Reshaping a minibinder against an immunity protein 30 domain

The target is an Immunity protein 30 domain-containing protein from Leptolyngbyaceae, possibly a single domain of it: MSSDSLIDLLEANRLMRSTDEVACFEQTLEQLAQYPDAADLPRLHLIFDDACEHPEVMFSLVHFLESFDVQQQVEAFVQVMPKMVNRAAEWTAILHSRMMNDEIARSVFEERSRFVKIPTAISIK

The starting design is a minibinder of 67 residues: SREGLIQKLDFWKLLHEIHVATYEELVKMYEESGDGERKEELKEEIEEVEQQIETAKRLIKQVEAQL

Predicted structure:
Amino acid sequence: MSSDSLIDLLEANRLMRSTDEVACFEQTLEQLAQYPDAADLPRLHLIFDDACEHPEVMFSLVHFLESFDVQQQVEAFVQVMPKMVNRAAEWTAILHSRMMNDEIARSVFEERSRFVKIPTAISIK
Amino acid sequence: SREGLIQKLDFWKLLHEIHVATYEELVKMYEESGDGERKEELKEEIEEVEQQIETAKRLIKQVEAQL
Repeated sequence: MSSDSLIDLLEANRLMRSTDEVACFEQTLEQLAQYPDAADLPRLHLIFDDACEHPEVMFSLVHFLESFDVQQQVEAFVQVMPKMVNRAAEWTAILHSRMMNDEIARSVFEERSRFVKIPTAISIK
Repeated sequence: SREGLIQKLDFWKLLHEIHVATYEELVKMYEESGDGERKEELKEEIEEVEQQIETAKRLIKQVEAQL
């Protein structure tokens, strides 16, 4: 099963309103973790949803993202954080807080977020 | 904590600045585009960013109320 199909399963089960959704989310995340692909990082960040009924299970996604190279994870976060806030403001704040508590992640975040503030650096193109 | 609230406030203000900059860029592109499908796509993007700006404003006010 492709990583795109696995990420679609995370999306479909992200609210965790039943034990089946929890099980599917956890199993899907385990499958993604067998063959981690940094190209998936922007999409993976967008899975978070503040309406998720089992934040303790969603926290496994935080740990998965943090298992990637710190520069790759933070760059992906900066790229999609404006969009993440649409449905995941609290998860976005959690990730930001965790990055500010890590010296390397903080440095990467501060460097990369300068480019997002400059209009020509915010490329929708 | 108060330090945690200030950090969150600074973060929401950063996101607000990003959305405003995106809004200004989109409006410029919209005004420069001709009529058609592209202009309609830009209008939808502008509406989405306007919602994001209002969300950021709400989050800022909520944190300020806790300080």

The site is a largely helical surface where the target's nonpolar Phe77, Met81, Pro82, Ala89, Ala93 and Phe109 lie alongside polar Asn86, Glu90 and His96. The binder's first helix lays Phe11, Trp12, Leu14, Leu15, Ile18 and His19 across it, and its Lys8 forms a salt bridge with the target's Glu90. The second helix contributes Gln52 and Leu59.

All the complexes here are modeled, so structures and binding outcomes alike are predictions, not measurements. Each new design is made from the best one so far, the working design, and compared with it.

What does Q52F do in the binder's second helix? By the model, it makes binding less likely. Gln52 hydrogen-bonds to the target's Asn86, whereas phenylalanine can only rest against it. Losing that bond may be the cost, even though the binder's His19 gains one to the backbone of the target's Pro82.

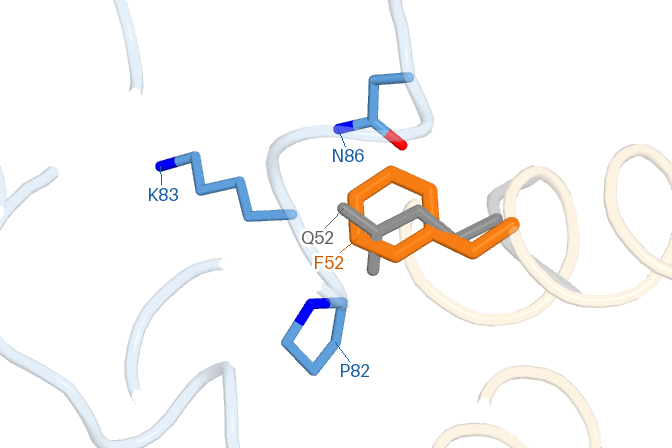
Q52F, with the old side chain in gray, the new one in orange, and target residues Pro82, Lys83 and Asn86 in blue. Throughout, dashed lines are the polar contacts of just the one model drawn; only those that persist from model to model count as bonds in the text.

What about T55N, a turn further along? This design is more likely to bind, by the model, and becomes the working design. Threonine and asparagine both just graze the target's Val85, so their own contacts explain little. The benefit may be indirect, since the binder's Trp12 now also reaches Val85.

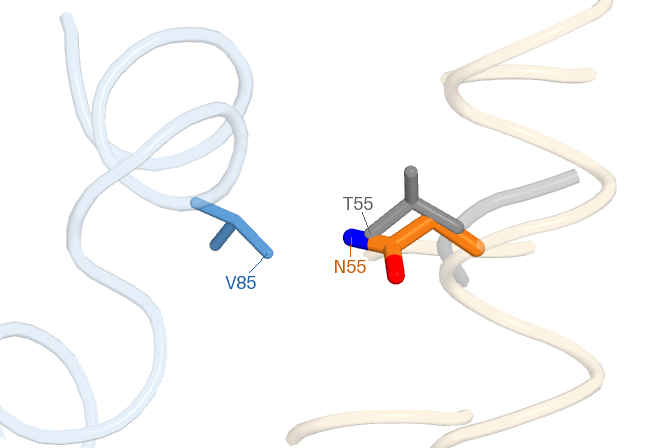
T55N beside the target's Val85.

How does W12L fare in the first helix? The model finds binding far less likely. Tryptophan's broad ring covers the target's Val85, Ala89 and Ala93, and with leucine the binder cannot be placed reliably. In this setting, the smaller side chain probably covers too little of that patch.

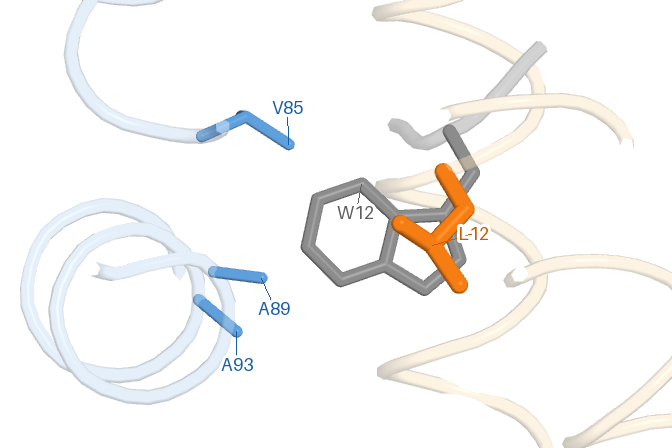
W12L with the target's Val85, Ala89 and Ala93.

What happens with L15M? Binding becomes less likely in the model. Methionine keeps leucine's contact with the target's Met81 but trades Pro82 for Val85. The binder's Gln7, Phe11 and Trp12 also lose touch with the target's His96, Met81 and Ala93, respectively, suggesting that the longer chain unsettles its neighbors.

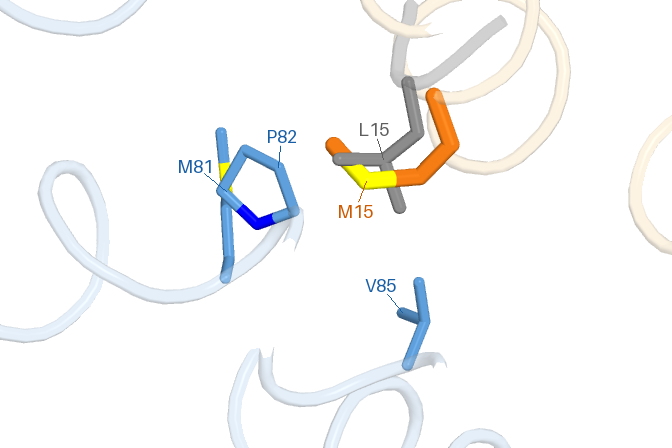
L15M near the target's Met81, Pro82 and Val85.

Where does the pair Q7M+Q52F lead? To a design that is less likely to bind, by the model. Met7 keeps glutamine's contacts with the target's His96 and Met100 and adds Ser97, while Phe52 again gives up the hydrogen bond to the target's Asn86. This design alone cannot separate the two effects.

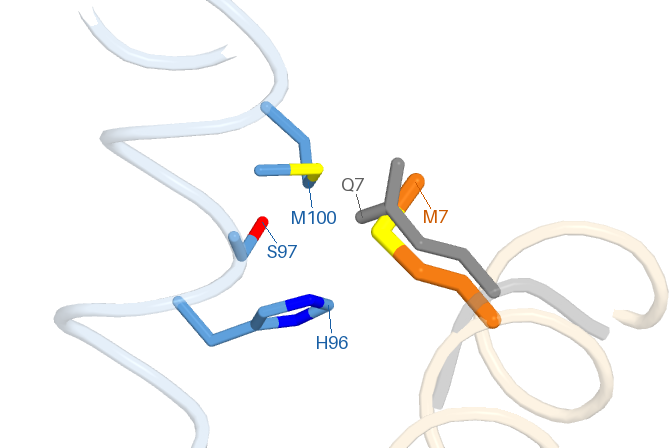
Q7M with the target's His96, Ser97 and Met100.

And Q52F alone, now that Asn55 is present? The model rates it far less likely to bind. The hydrogen bond to the target's Asn86 disappears, and a new contact between the binder's Leu15 and the target's Val85 apparently cannot compensate. The milder setback of the previous design suggests that Met7 softens the loss.

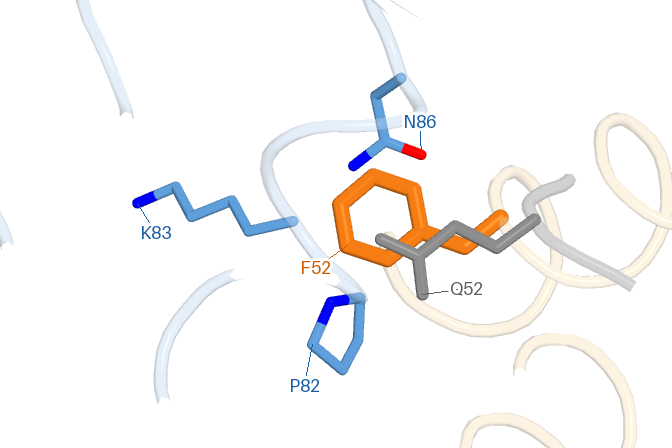
Q52F beside the target's Pro82, Lys83 and Asn86.

What comes of L14E in the first helix? Binding is far less likely, by the model. Leu14 leans on the target's Phe109, while the glutamate version has no dependable placement. Burying a charge against an aromatic ring means shedding water with little in return, a plausible cause.

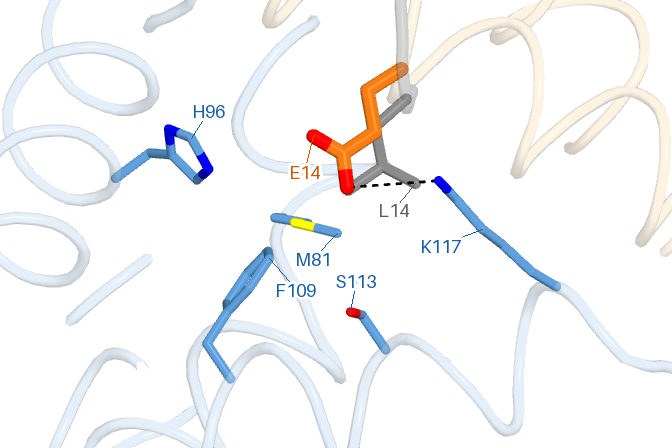
L14E among target residues including His96, Phe109 and Lys117.

How does W12L+H19L turn out? It is more likely to bind, by the model, and both replacements join the working design. Of tryptophan's partners on the target, Leu12 keeps only Val85, while Leu19 takes over histidine's contact with Pro82. The binder shifts: its Lys8, Leu14 and Leu15 gain the target's Ala89, His96 and Val85, respectively, as its Gln7 leaves His96 and Met100 and its Phe11 leaves Phe109.

Since W12L alone does so poorly, H19L makes the difference, perhaps because leucine suits proline's nonpolar ring and supports the new seating. How H19L would fare without W12L is unknown.

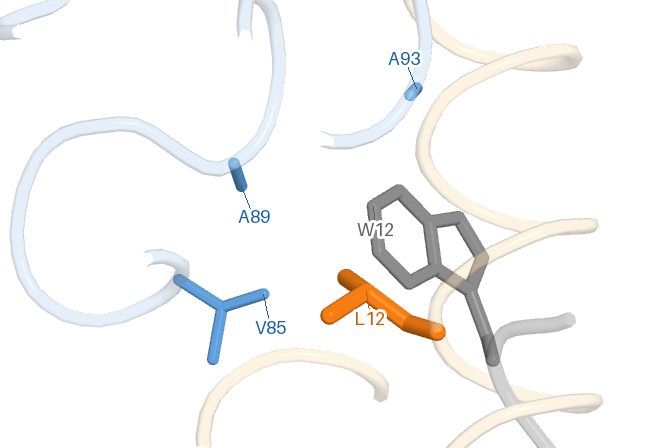
W12L facing the target's Val85, Ala89 and Ala93.

What does E25F bring, further along the first helix? A design that the model considers far less likely to bind. Glu25 only brushes the target's Phe115, whereas phenylalanine meets the target's Pro119 and the binder moves. The new contact may come at the expense of the overall fit.

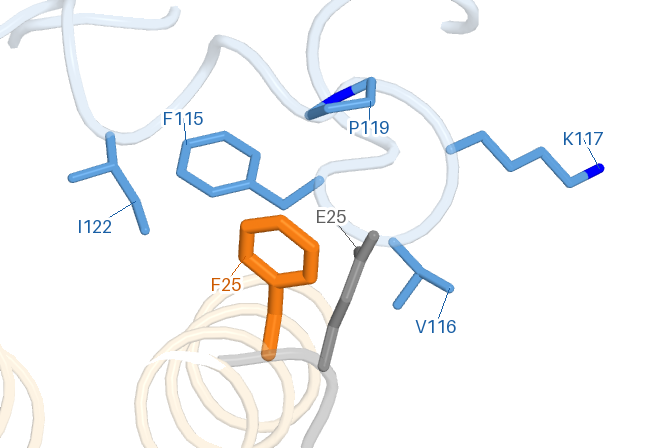
E25F near target residues including Phe115, Val116 and Pro119.

What is the effect of T22I? By the model, binding is far less likely. Thr22 both touches the target's Val116 and hydrogen-bonds to its backbone. Isoleucine keeps the contact but has no hydroxyl for the bond. The binder shifts and its Ile18 loses the target's Met81, so that bond probably helps hold the helix in register.

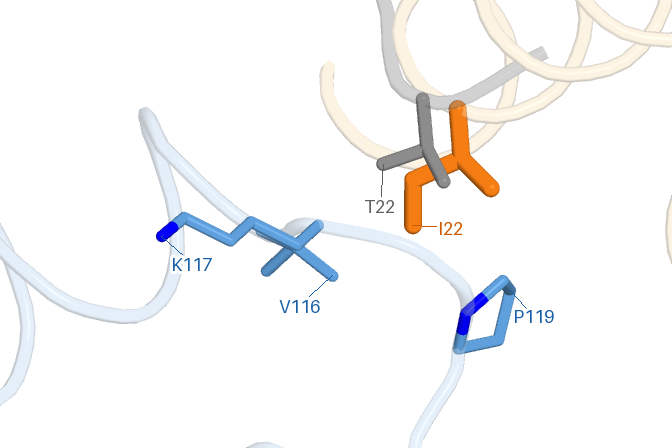
T22I with the target's Val116, Lys117 and Pro119.

How about L15V+E44K? The pair is far less likely to bind in the model. Leu15 nestles among the target's Met81, Pro82 and Val85, but the shorter valine hardly reaches Val85, and the binder changes position. Binder residue 44 has no consistent target contact in either form. Lost packing is the more obvious suspect, although neither replacement is tested alone.

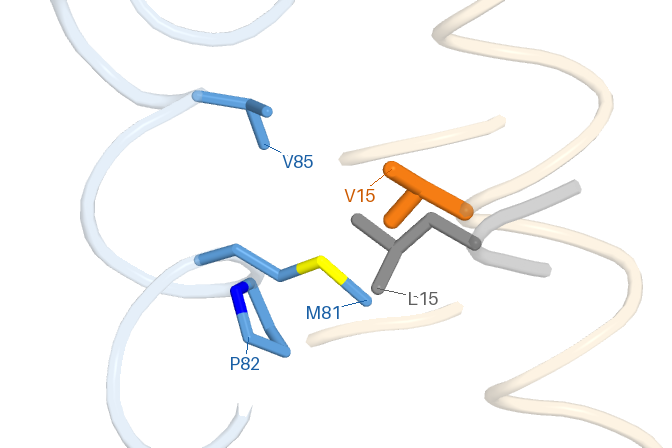
L15V facing the target's Met81, Pro82 and Val85.

What does L15E do at the same spot? It leaves the design far less likely to bind, by the model. No trustworthy arrangement emerges to replace leucine's contacts with the target's Met81, Pro82 and Val85. Those nonpolar side chains presumably offer a carboxylate nothing to pair with.

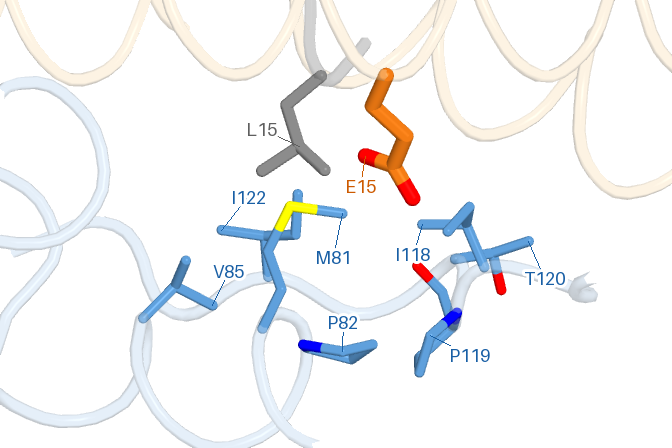
L15E with target residues including Met81, Pro82 and Val85.

What follows from F11L? The design is about as likely to bind as before, by the model, and the working design keeps Phe11. Leucine holds on to the target's Thr92, Ala93 and His96 but gives up Phe77, Met81 and Val85, and the binder's Ile18 loses Met81 too. The contacts do not explain why this costs so little.

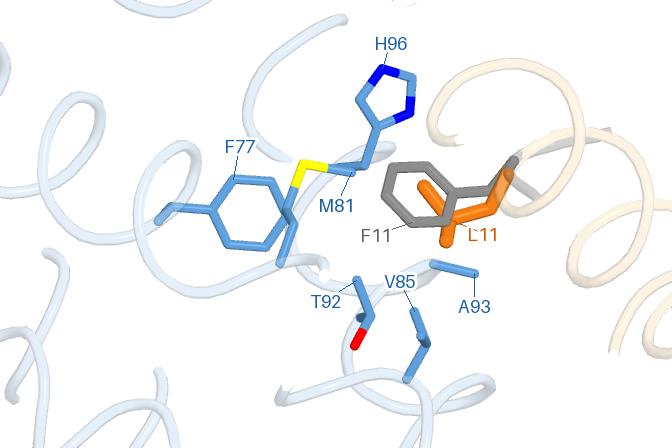
F11L amid the target's Phe77, Met81, Val85, Thr92, Ala93 and His96.

And what of F11H+E48Q? The model makes binding far less likely and cannot settle on a placement. Phe11 sits in a mostly nonpolar pocket around the target's Phe77, Met81 and Val85, while the binder's Glu48 has no lasting target contact. Polar histidine may suit that pocket poorly, but a role for E48Q cannot be excluded.

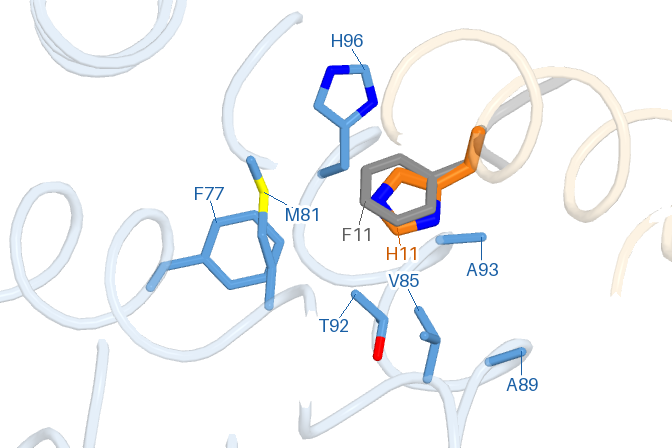
F11H, laid onto the earlier design's pose, with target residues including Phe77, Met81 and His96.

How does the design respond to L14Y? It becomes far less likely to bind, by the model. Tyrosine touches the target's His96 and Phe109 just as leucine does, but the binder shifts and its Phe11 loses the target's Phe77 and Met81. The bulkier ring seems to lever its neighbor partly out of the pocket.

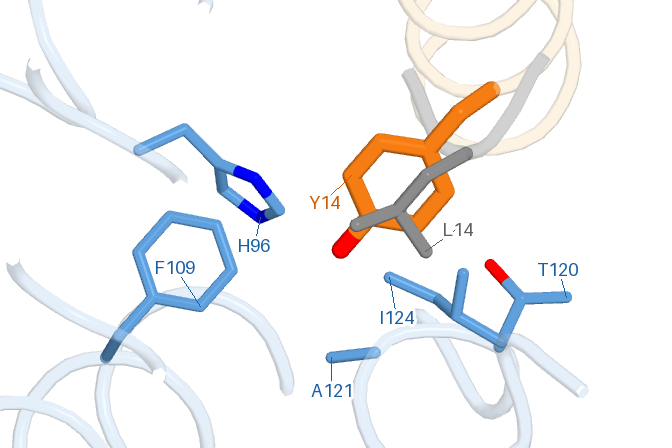
L14Y beside target residues including His96 and Phe109.

What does Q52F do with Leu12 and Leu19 in place? Here the design is more likely to bind, by the model, and it becomes the working design. In the shifted binder, Gln52 has already lost its hydrogen bond to the target's Asn86 and touches only Pro82. Phenylalanine keeps that contact and adds the target's Lys83 and Ile118. The replacement probably pays here because it gains packing with no bond left to sacrifice.

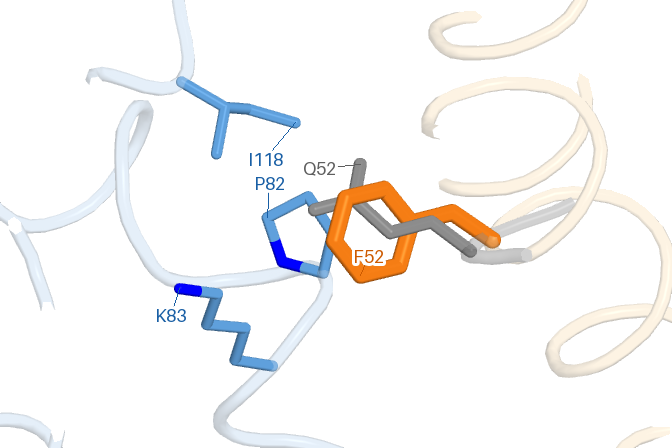
Q52F with the target's Pro82, Lys83 and Ile118.

What happens when L12Y puts a ring back at position 12? Binding is less likely, by the model. Tyrosine leaves leucine's partner, the target's Val85, to lie against Ala89 and hydrogen-bond to its backbone. The binder shifts, its Lys8 moving from the target's Ala89 to Ala93 and its Leu59 gaining Ala89. Meanwhile its Phe11 and Leu14 lose the target's Phe77 and His96, respectively, which may outweigh the new bond.

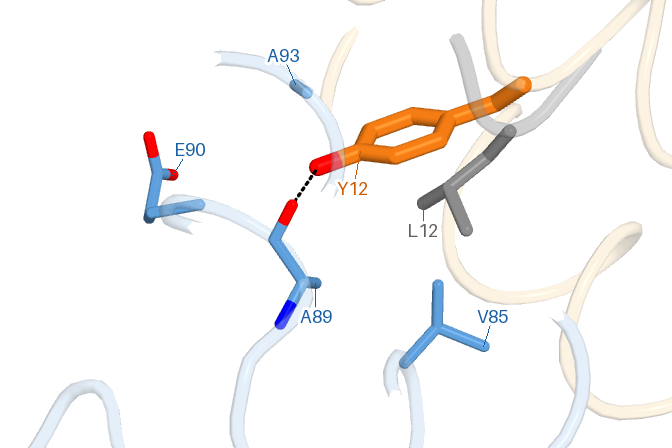
L12Y near the target's Val85, Ala89, Glu90 and Ala93.

The best design overall carries W12L+H19L+Q52F+T55N. By the model, it is far more likely to bind than the starting design, and its interface is predicted with confidence.

Its sequence is: SREGLIQKLDFLKLLHEILVATYEELVKMYEESGDGERKEELKEEIEEVEQFIENAKRLIKQVEAQL

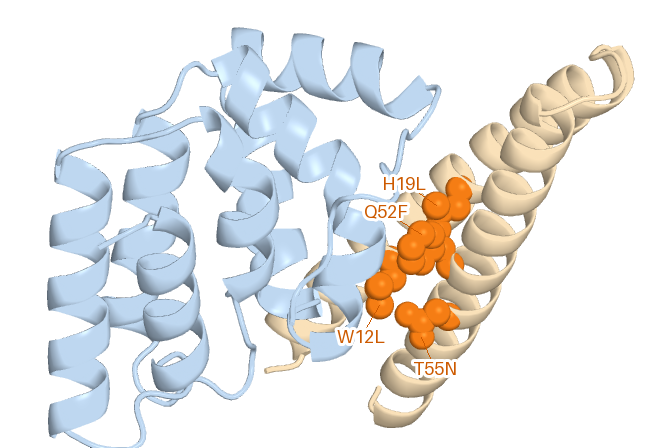
The whole final complex, with the target in pale blue, the binder in pale orange, and side chains that differ from the start as orange spheres.

For this target, the predictions favor a nonpolar stripe along the binder's first helix. Phe11 fills the pocket by the target's Phe77, Met81 and His96, though leucine does about as well. Leu14 meets the target's His96 and Phe109, Leu15 covers its Met81, Pro82 and Val85, and Ile18 spans its Met81, Phe109 and Ser113. Leucines at binder positions 12 and 19 are favored as a pair, against the target's Val85 and Pro82.

Around that stripe, the favored design uses small polar side chains for hydrogen bonds, from Thr22 to the backbone of the target's Val116 and from Asn55 to the target's Asn86. The binder's Glu25, Leu26 and Met29 gather on Phe115 in a target loop. Phenylalanine at binder position 52 is favored only in the seating where it reaches the target's Pro82, Lys83 and Ile118.

The predictions argue against glutamate at binder positions 14 and 15, methionine at 15, and trading the hydroxyl of Thr22 for a nonpolar group. They also disfavor tyrosine at 12 or 14 and phenylalanine at 25, rings that find contacts of their own but move the binder as a whole.